# Designing an antibody Fv against a Bacillaceae DksA C4-type domain-containing protein

Target sequence: MYESIRHELLVMRDELKQSLYRNTASTNPQVRQYIQDDLDDVERALLKLEIGVFGVDESTGAQIPYHKLSALPTARTEEEIMYH

Starting Fv, with heavy and light chains each numbered sequentially: VH: EVQLVESGAEVKKPGASVKVSCKASGYTFTSSFIHWVRQAPGQRLEWMGWISPGSGETKYSQKFQDRVTITRDTSASTAYMELSSLRSEDTAIYYCARLLVRLSRSSGNTLSLRLDYWGQGTLVTVSS VL: QSALTQPASVSGSPGQSITISCTGTSSNIGKYNFVSWFQQHPGKAPKLMLYDVSTRPSGVSSRFSGSKSGNTASLTISGLQAEDEADYYCSSLAGFLEWVFGGGTKLTVL

A model of the two together, with the target as the first chain:
Amino acid sequence: MYESIRHELLVMRDELKQSLYRNTASTNPQVRQYIQDDLDDVERALLKLEIGVFGVDESTGAQIPYHKLSALPTARTEEEIMYH
Amino acid sequence: EVQLVESGAEVKKPGASVKVSCKASGYTFTSSFIHWVRQAPGQRLEWMGWISPGSGETKYSQKFQDRVTITRDTSASTAYMELSSLRSEDTAIYYCARLLVRLSRSSGNTLSLRLDYWGQGTLVTVSS
Amino acid sequence: QSALTQPASVSGSPGQSITISCTGTSSNIGKYNFVSWFQQHPGKAPKLMLYDVSTRPSGVSSRFSGSKSGNTASLTISGLQAEDEADYYCSSLAGFLEWVFGGGTKLTVL
Repeated sequence: MYESIRHELLVMRDELKQSLYRNTASTNPQVRQYIQDDLDDVERALLKLEIGVFGVDESTGAQIPYHKLSALPTARTEEEIMYH
Repeated sequence: EVQLVESGAEVKKPGASVKVSCKASGYTFTSSFIHWVRQAPGQRLEWMGWISPGSGETKYSQKFQDRVTITRDTSASTAYMELSSLRSEDTAIYYCARLLVRLSRSSGNTLSLRLDYWGQGTLVTVSS
Repeated sequence: QSALTQPASVSGSPGQSITISCTGTSSNIGKYNFVSWFQQHPGKAPKLMLYDVSTRPSGVSSRFSGSKSGNTASLTISGLQAEDEADYYCSSLAGFLEWVFGGGTKLTVL
């Protein structure tokens, strides 16, 4: 059950969107790109939840264990979590 | 080479059940979803459901959910689809197909989904 | 019933280009970028020709290309050859790993 993870991701998405808007007029382009990259990661994780592939390792196709996913919900591979 | 090999054709009477097998080879069976899709004569492809062979999780089309059961045997690298209470309109070719979920680096690290390998199809004929 | 709409048939001459349309809704083609095209010769299983709207699997000719705009996806086959004569089906993700298919288009090469 991924309800807690979904809620966390929705909060992160809203915060990143607000941060991006606050940094439009005077922000260093590199900082804005980092914010956008993080937002893209969150939105991809939310898409995976919606379409039924959340927790699928995108390199191997294997299912990533829940406790690792809860630690890094935006992870694309299990290896990414192991080194985080 | 990736292969999905299905069981042989079946002839059934109305009210019976049929169980079609789909043996996978050439890849790690638990690393992909297996979808079942049927095609009645002269008709469109129709999605029936899927199984995650790793977890055993399934989802069924609302049309079939009362009559279809999808299972797997990981030690045999085989998925199964059983359709019960057969009717003449269930006469069709039944396909299994592998769904691959991967990262696509060529399009900016986007998510990629594809039904890339299909079984040869199993003809099920339901007649009285 | 969320089915995708395709023309029943299209035809073209060898060397020409043709386009097959696939129209869905804002719940499938309009929502997701997971559109596939399958080629099916008589008596054969479907073969994946395009996925993720426009991506070709290894071994599929660059004569096959795909696009979408709004709720409509398109398959274009350039340089038509006799072997392209087949049925073509589109599909789209429509939910929790749920797929919907078009009714199919018979391509005739004259």

All structures and binding outcomes here are computer predictions, not measurements.

## The heavy CDR3 and light-chain loops

Step 1 is heavy R102->H / heavy N109->Y / light K31->H. Heavy R102 lies against target S59 and T60 and hydrogen-bonds to the T60 backbone, heavy N109 grazes target R44 and R76, and light K31 forms a salt bridge with target E50. The variant is predicted to bind far worse and is dropped. H102 only brushes target E58, Y109 only brushes R76, and H31 offers E50 a hydrogen bond in place of the salt bridge. Either histidine could be costly, but their effects cannot be separated.

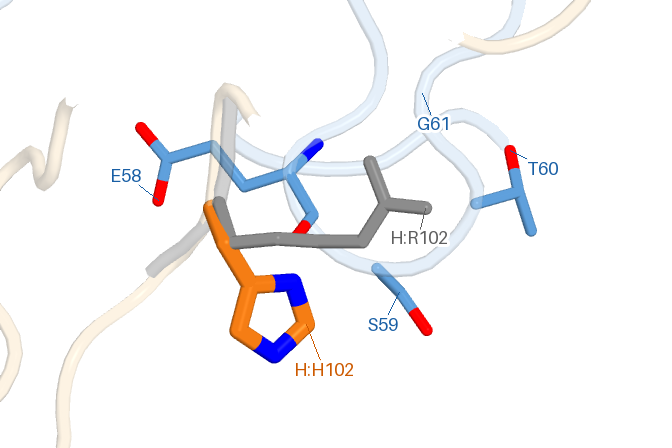
Heavy R102->H near target E58 to G61, with the old side chain gray, the new one orange and target residues blue. In every panel, a dashed line is a polar contact in that particular model; the text goes by what most predictions agree on, which may be fewer bonds.

Step 2, heavy L111->N, replaces a CDR3 leucine that rests against target E58. The modelled interface deteriorates sharply, and the starting design stays. The variant cannot be placed reliably on the target, so its contacts are unknown. Perhaps a polar amide cannot supply the nonpolar packing that supports this loop.

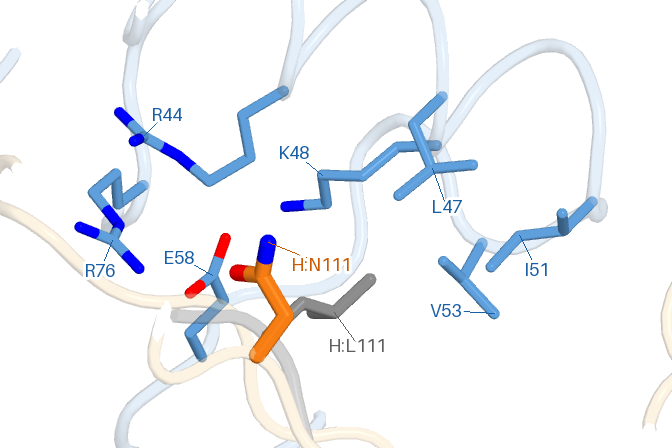
Heavy L111->N, overlaid on the earlier design's pose, among target R44, L47, K48, I51, V53, E58 and R76.

Step 3 combines heavy R102->P / heavy N109->F / light F96->Y. The heavy positions are those of step 1, while light F96, in CDR3, covers target I51 and G52. Predicted binding is about the same, and the changes are not kept. Y96 preserves the aromatic packing and F109 grazes target R44. P102 barely reaches target E58, and heavy L111 loses its hold on that residue. The contacts do not explain why these losses are tolerated.

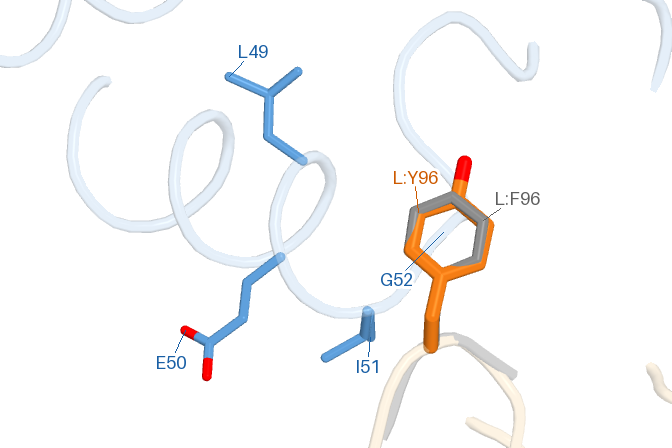
Light F96->Y beside target L49, E50, I51 and G52.

In step 4, light F34->L alters a CDR1 ring that sits on L47 and I51 of the target helix. This is predicted to impair binding severely and is discarded. The leucine hardly touches I51, although heavy L113 now meets it. Leucine is still hydrophobic, so the likely shortfall is size and shape: the broad ring spans both helix side chains.

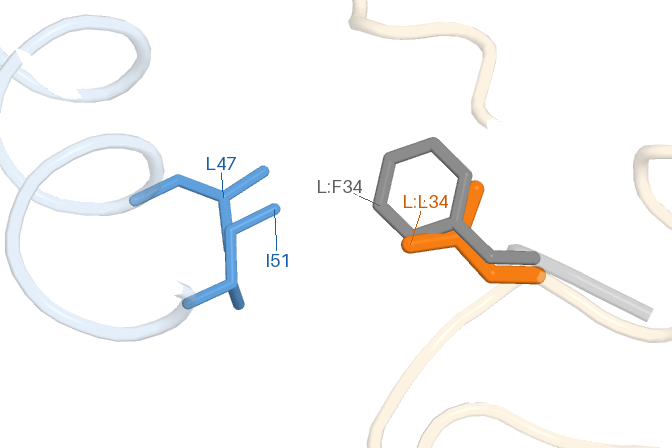
Light F34->L facing target L47 and I51.

Step 5, heavy R102->K, exchanges the arginine on target S59 and T60 for another positive residue. The variant is predicted to bind much worse, so arginine stays. Lysine merely grazes target E58, heavy L103 and L111 lose their contacts with E58, and heavy F33 leaves target V56. Charge alone seems insufficient; arginine's flat, hydrogen-bonding tip may help seat the loop.

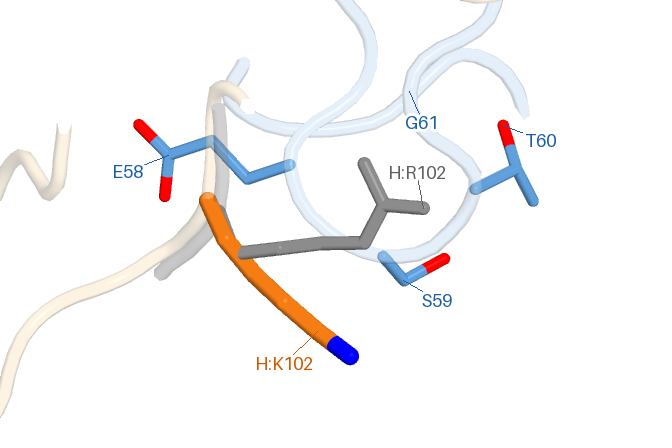
Heavy R102->K beside target E58, S59, T60 and G61.

Step 6 puts a ring at the same site with heavy R102->Y. Again the modelled interface deteriorates greatly, and the change is dropped. Tyrosine only skims target E58, heavy F33 comes off target V53 and V56, and light Y32 stops packing on target E50. Bulk apparently cannot stand in for arginine either. The proline variant of step 3 remains an exception, possibly because of its rigid backbone or its accompanying changes.

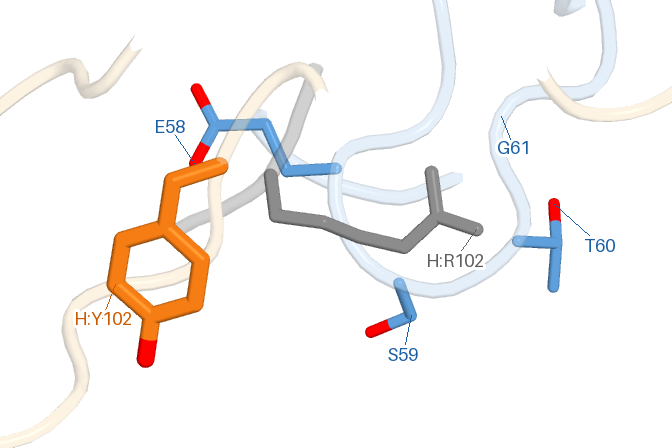
Heavy R102->Y beside target E58, S59, T60 and G61.

Step 7 is heavy R102->Q / light F96->Y / light L97->G. Alongside the R102 and F96 contacts already described, light L97 packs against target G52 and V53 and shares a backbone hydrogen bond with target I51. Binding is predicted to be far worse, and none is kept. The pose shifts: Q102 has no stable partner, Y96 grazes target E50, and G97 bonds to the E50 backbone instead. Heavy-chain contacts with target V56 and the E58 backbone disappear. Since Y96 was tolerated in step 3, the other two changes are likelier causes.

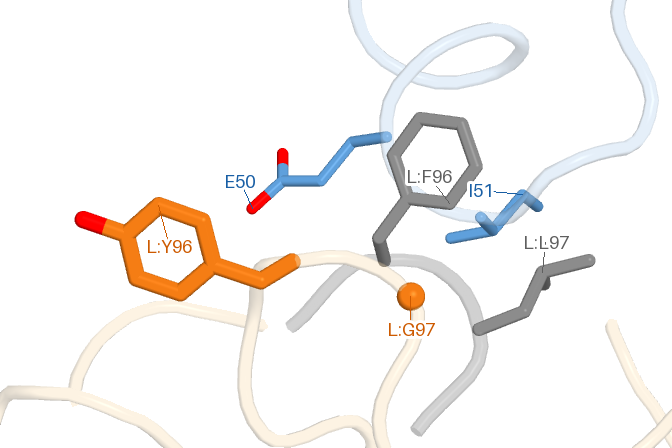
Light L97->G / light F96->Y near target E50 and I51, with the old binder overlaid on the new pose.

Step 8, light K31->R, changes the CDR1 lysine paired with target E50. It is predicted to improve binding, giving a new best design so far. The salt bridge persists. Arginine's longer reach and forked tip may engage the carboxylate more favorably, though the contacts alone do not show the difference.

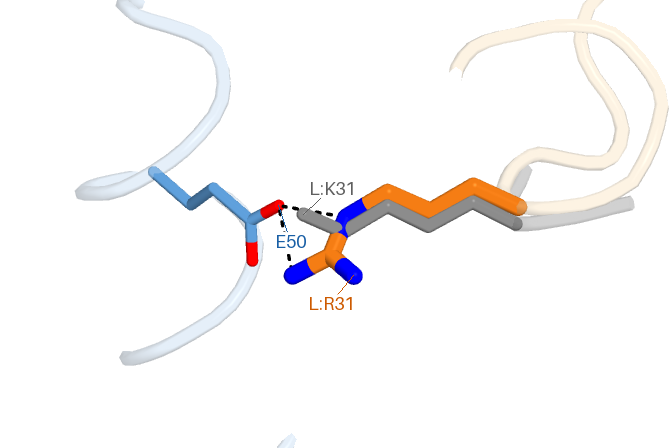
Light K31->R opposite target E50.

Step 9 builds on this design with light L93->I, at a CDR3 leucine touching target I51. The variant is predicted to bind worse, and leucine is retained. Isoleucine barely meets I51, and heavy R102 loses its packing on target S59 and T60. Branching closer to the backbone probably fits the helix less well, even at equal size.

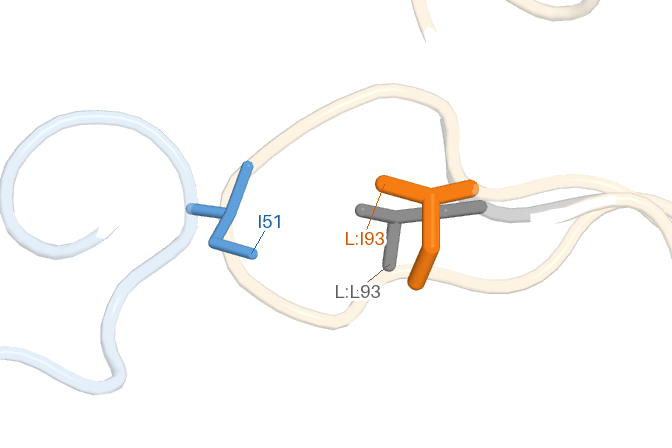
Light L93->I next to target I51.

## Around target E58, R76 and the helix

Step 10, heavy T110->R, concerns a CDR3 threonine that just brushes target R76. Predicted binding hardly changes, so it is not adopted. The backbone of R110 hydrogen-bonds to R76, but its charge lies near target R44 and R76, and heavy R102 loses its bond to the target T60 backbone. Gains and penalties may cancel.

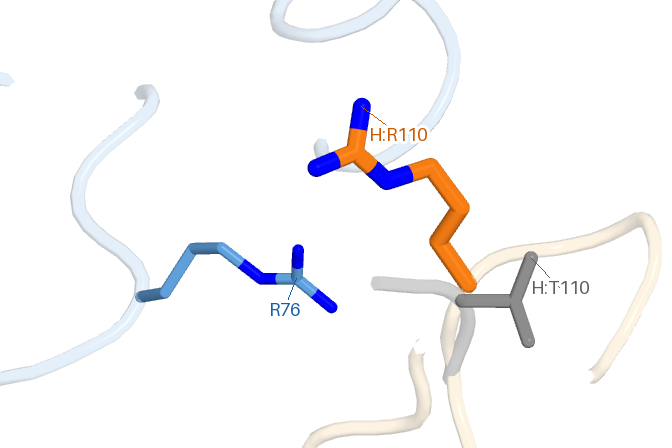
Heavy T110->R near target R76.

Step 11 is heavy L103->T. This leucine leans on target R76 and makes a backbone hydrogen bond with target E58. The modelled interface improves, and this becomes the best design so far. Threonine keeps the backbone bond and adds a hydrogen bond to E58. A small hydroxyl side chain plausibly suits this acidic neighbor, enough to outweigh losing the R76 packing and the bond from heavy R102 to target T60.

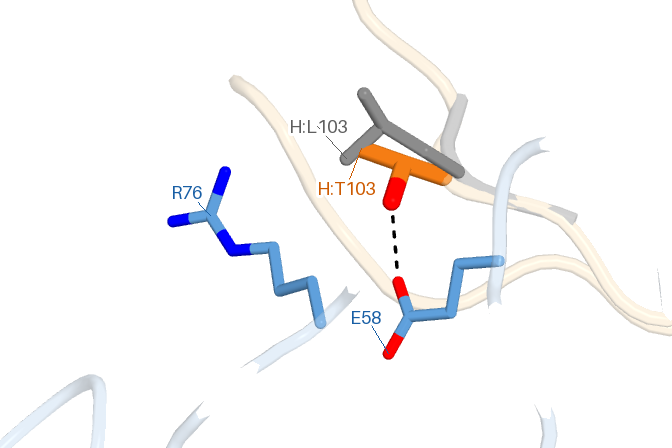
Heavy L103->T with target E58 and R76.

Step 12 applies light R31->K / light F34->L / light L93->W, at the salt bridge to target E50, the ring on target L47 and I51, and the leucine on I51. The combination is predicted to impair binding greatly and is set aside. K31 keeps the bridge and W93 reaches I51, but L34 makes no lasting contact. The pose moves, breaking the backbone bond between heavy T103 and target E58. Steps 4 and 8 already disfavor L34 and K31, so tryptophan cannot be judged separately.

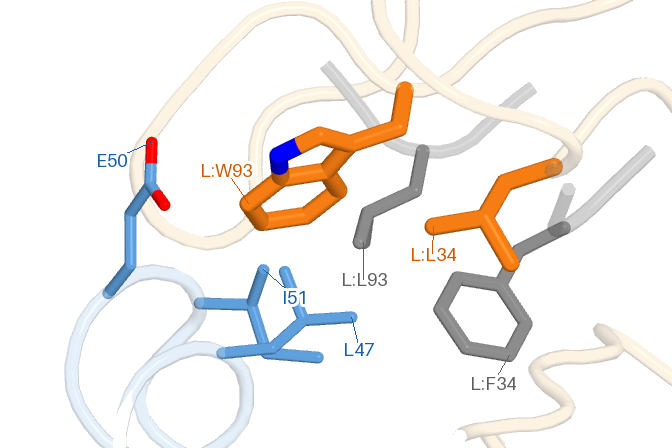
Light L93->W / light F34->L around target L47, E50 and I51.

## The rim near target T60 to Q63

Step 13 is heavy S31->N / heavy T103->P / light W99->Y. Heavy S31, in CDR1, touches target G61, heavy T103 hydrogen-bonds to target E58, and light W99 has no consistent contact. The modelled interface is about as good as before, and the step 11 design stays. N31 bonds to the target T60 backbone and packs along T60 to A62, while Y99 remains unengaged. P103, lacking both a backbone NH and a hydroxyl, only rests on E58. The rim gain may offset that loss.

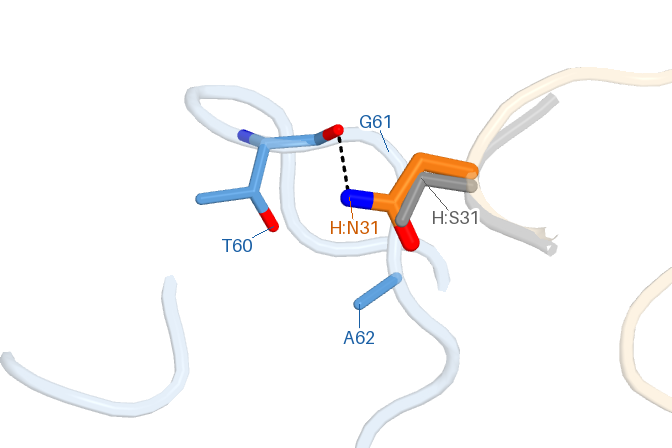
Heavy S31->N beside target T60, G61 and A62.

Step 14, heavy E57->Q, removes a CDR2 charge with no regular target partner. Predicted binding is essentially unchanged, and the change is not kept. Glutamine finds no partner either, suggesting that this charge matters little.

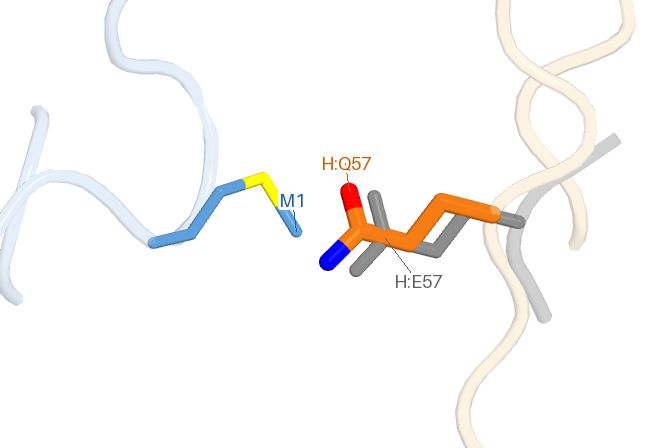
Heavy E57->Q, drawn with target M1.

Step 15, heavy S31->F, enlarges the serine next to target G61. The variant is predicted to bind about equally well, so serine stays. The ring covers target T60, G61 and A62, but extra coverage of this largely polar loop surface seems to be worth little.

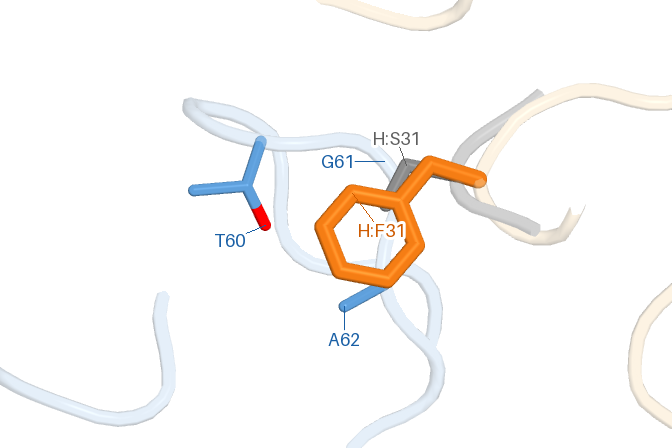
Heavy S31->F beside target T60, G61 and A62.

Step 16 combines heavy S31->N / heavy G54->D / heavy T110->R. In the best design so far, S31 touches target G61, G54 in CDR2 has no steady partner, and T110 grazes target R44. The set is predicted to improve binding and is kept. N31 bonds to the target T60 backbone and packs on G61 and A62, while D54 and R110 only brush target Q63 and R44, respectively. Heavy N109 gains a backbone bond to target R76 and heavy L113 meets target I51, although heavy F33 leaves target V56 and heavy L111 leaves target K48. The new hydrogen bonds may explain the gain, but no single change can be credited.

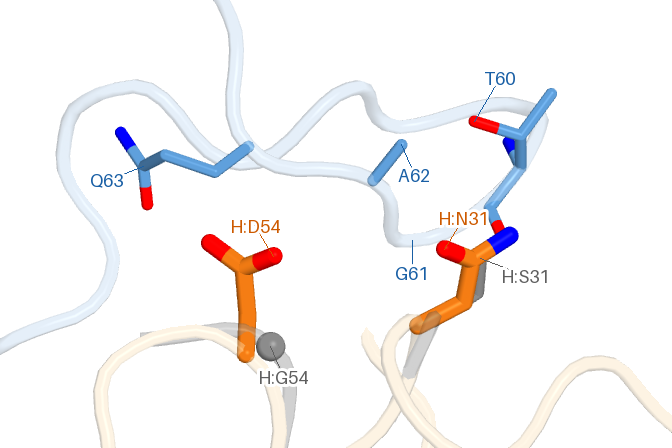
Heavy S31->N / heavy G54->D near target T60, G61, A62 and Q63.

## What the target asks of a binder

The best design overall carries heavy S31->N / heavy G54->D / heavy L103->T / heavy T110->R / light K31->R. It is predicted to bind far better than the start, with a confidently modelled interface.

Final sequences: VH: EVQLVESGAEVKKPGASVKVSCKASGYTFTNSFIHWVRQAPGQRLEWMGWISPDSGETKYSQKFQDRVTITRDTSASTAYMELSSLRSEDTAIYYCARLLVRTSRSSGNRLSLRLDYWGQGTLVTVSS VL: QSALTQPASVSGSPGQSITISCTGTSSNIGRYNFVSWFQQHPGKAPKLMLYDVSTRPSGVSSRFSGSKSGNTASLTISGLQAEDEADYYCSSLAGFLEWVFGGGTKLTVL

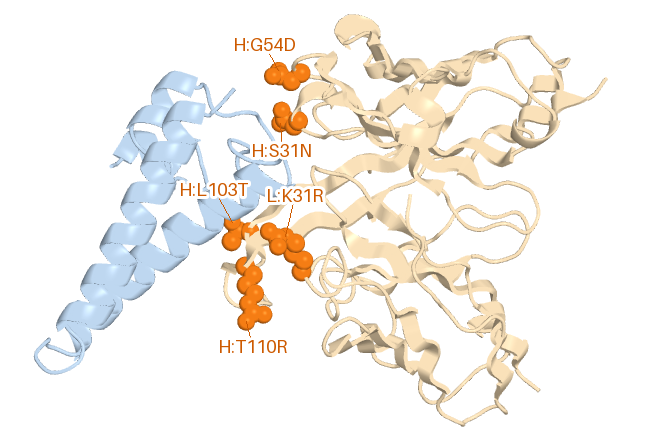
The final complex, with the target pale blue, the binder pale orange and side chains that differ from the start as orange spheres.

On the target helix, the predictions favor closely fitted hydrophobic side chains around L47 and I51: rings at light 32, 34 and 96, and leucine at light 93. Target E50 pairs best with arginine at light 31, among the residues tried. Light L97 and heavy V101 continue the nonpolar cover onto target V53.

Along the target loop, they favor threonine at heavy 103 to hydrogen-bond with E58, leucine at heavy 111, and arginine at heavy 102 against S59 and T60. Asparagine at heavy 31 can bond to the T60 backbone, though its benefit appears only in combination.

The changes to avoid are shrinking light F34 to leucine, rebranching light L93, putting asparagine at heavy 111, and replacing heavy R102 with lysine or tyrosine. Added bulk at heavy 31 brings no predicted gain, and even a swap that preserves charge or hydrophobicity can lose the fit.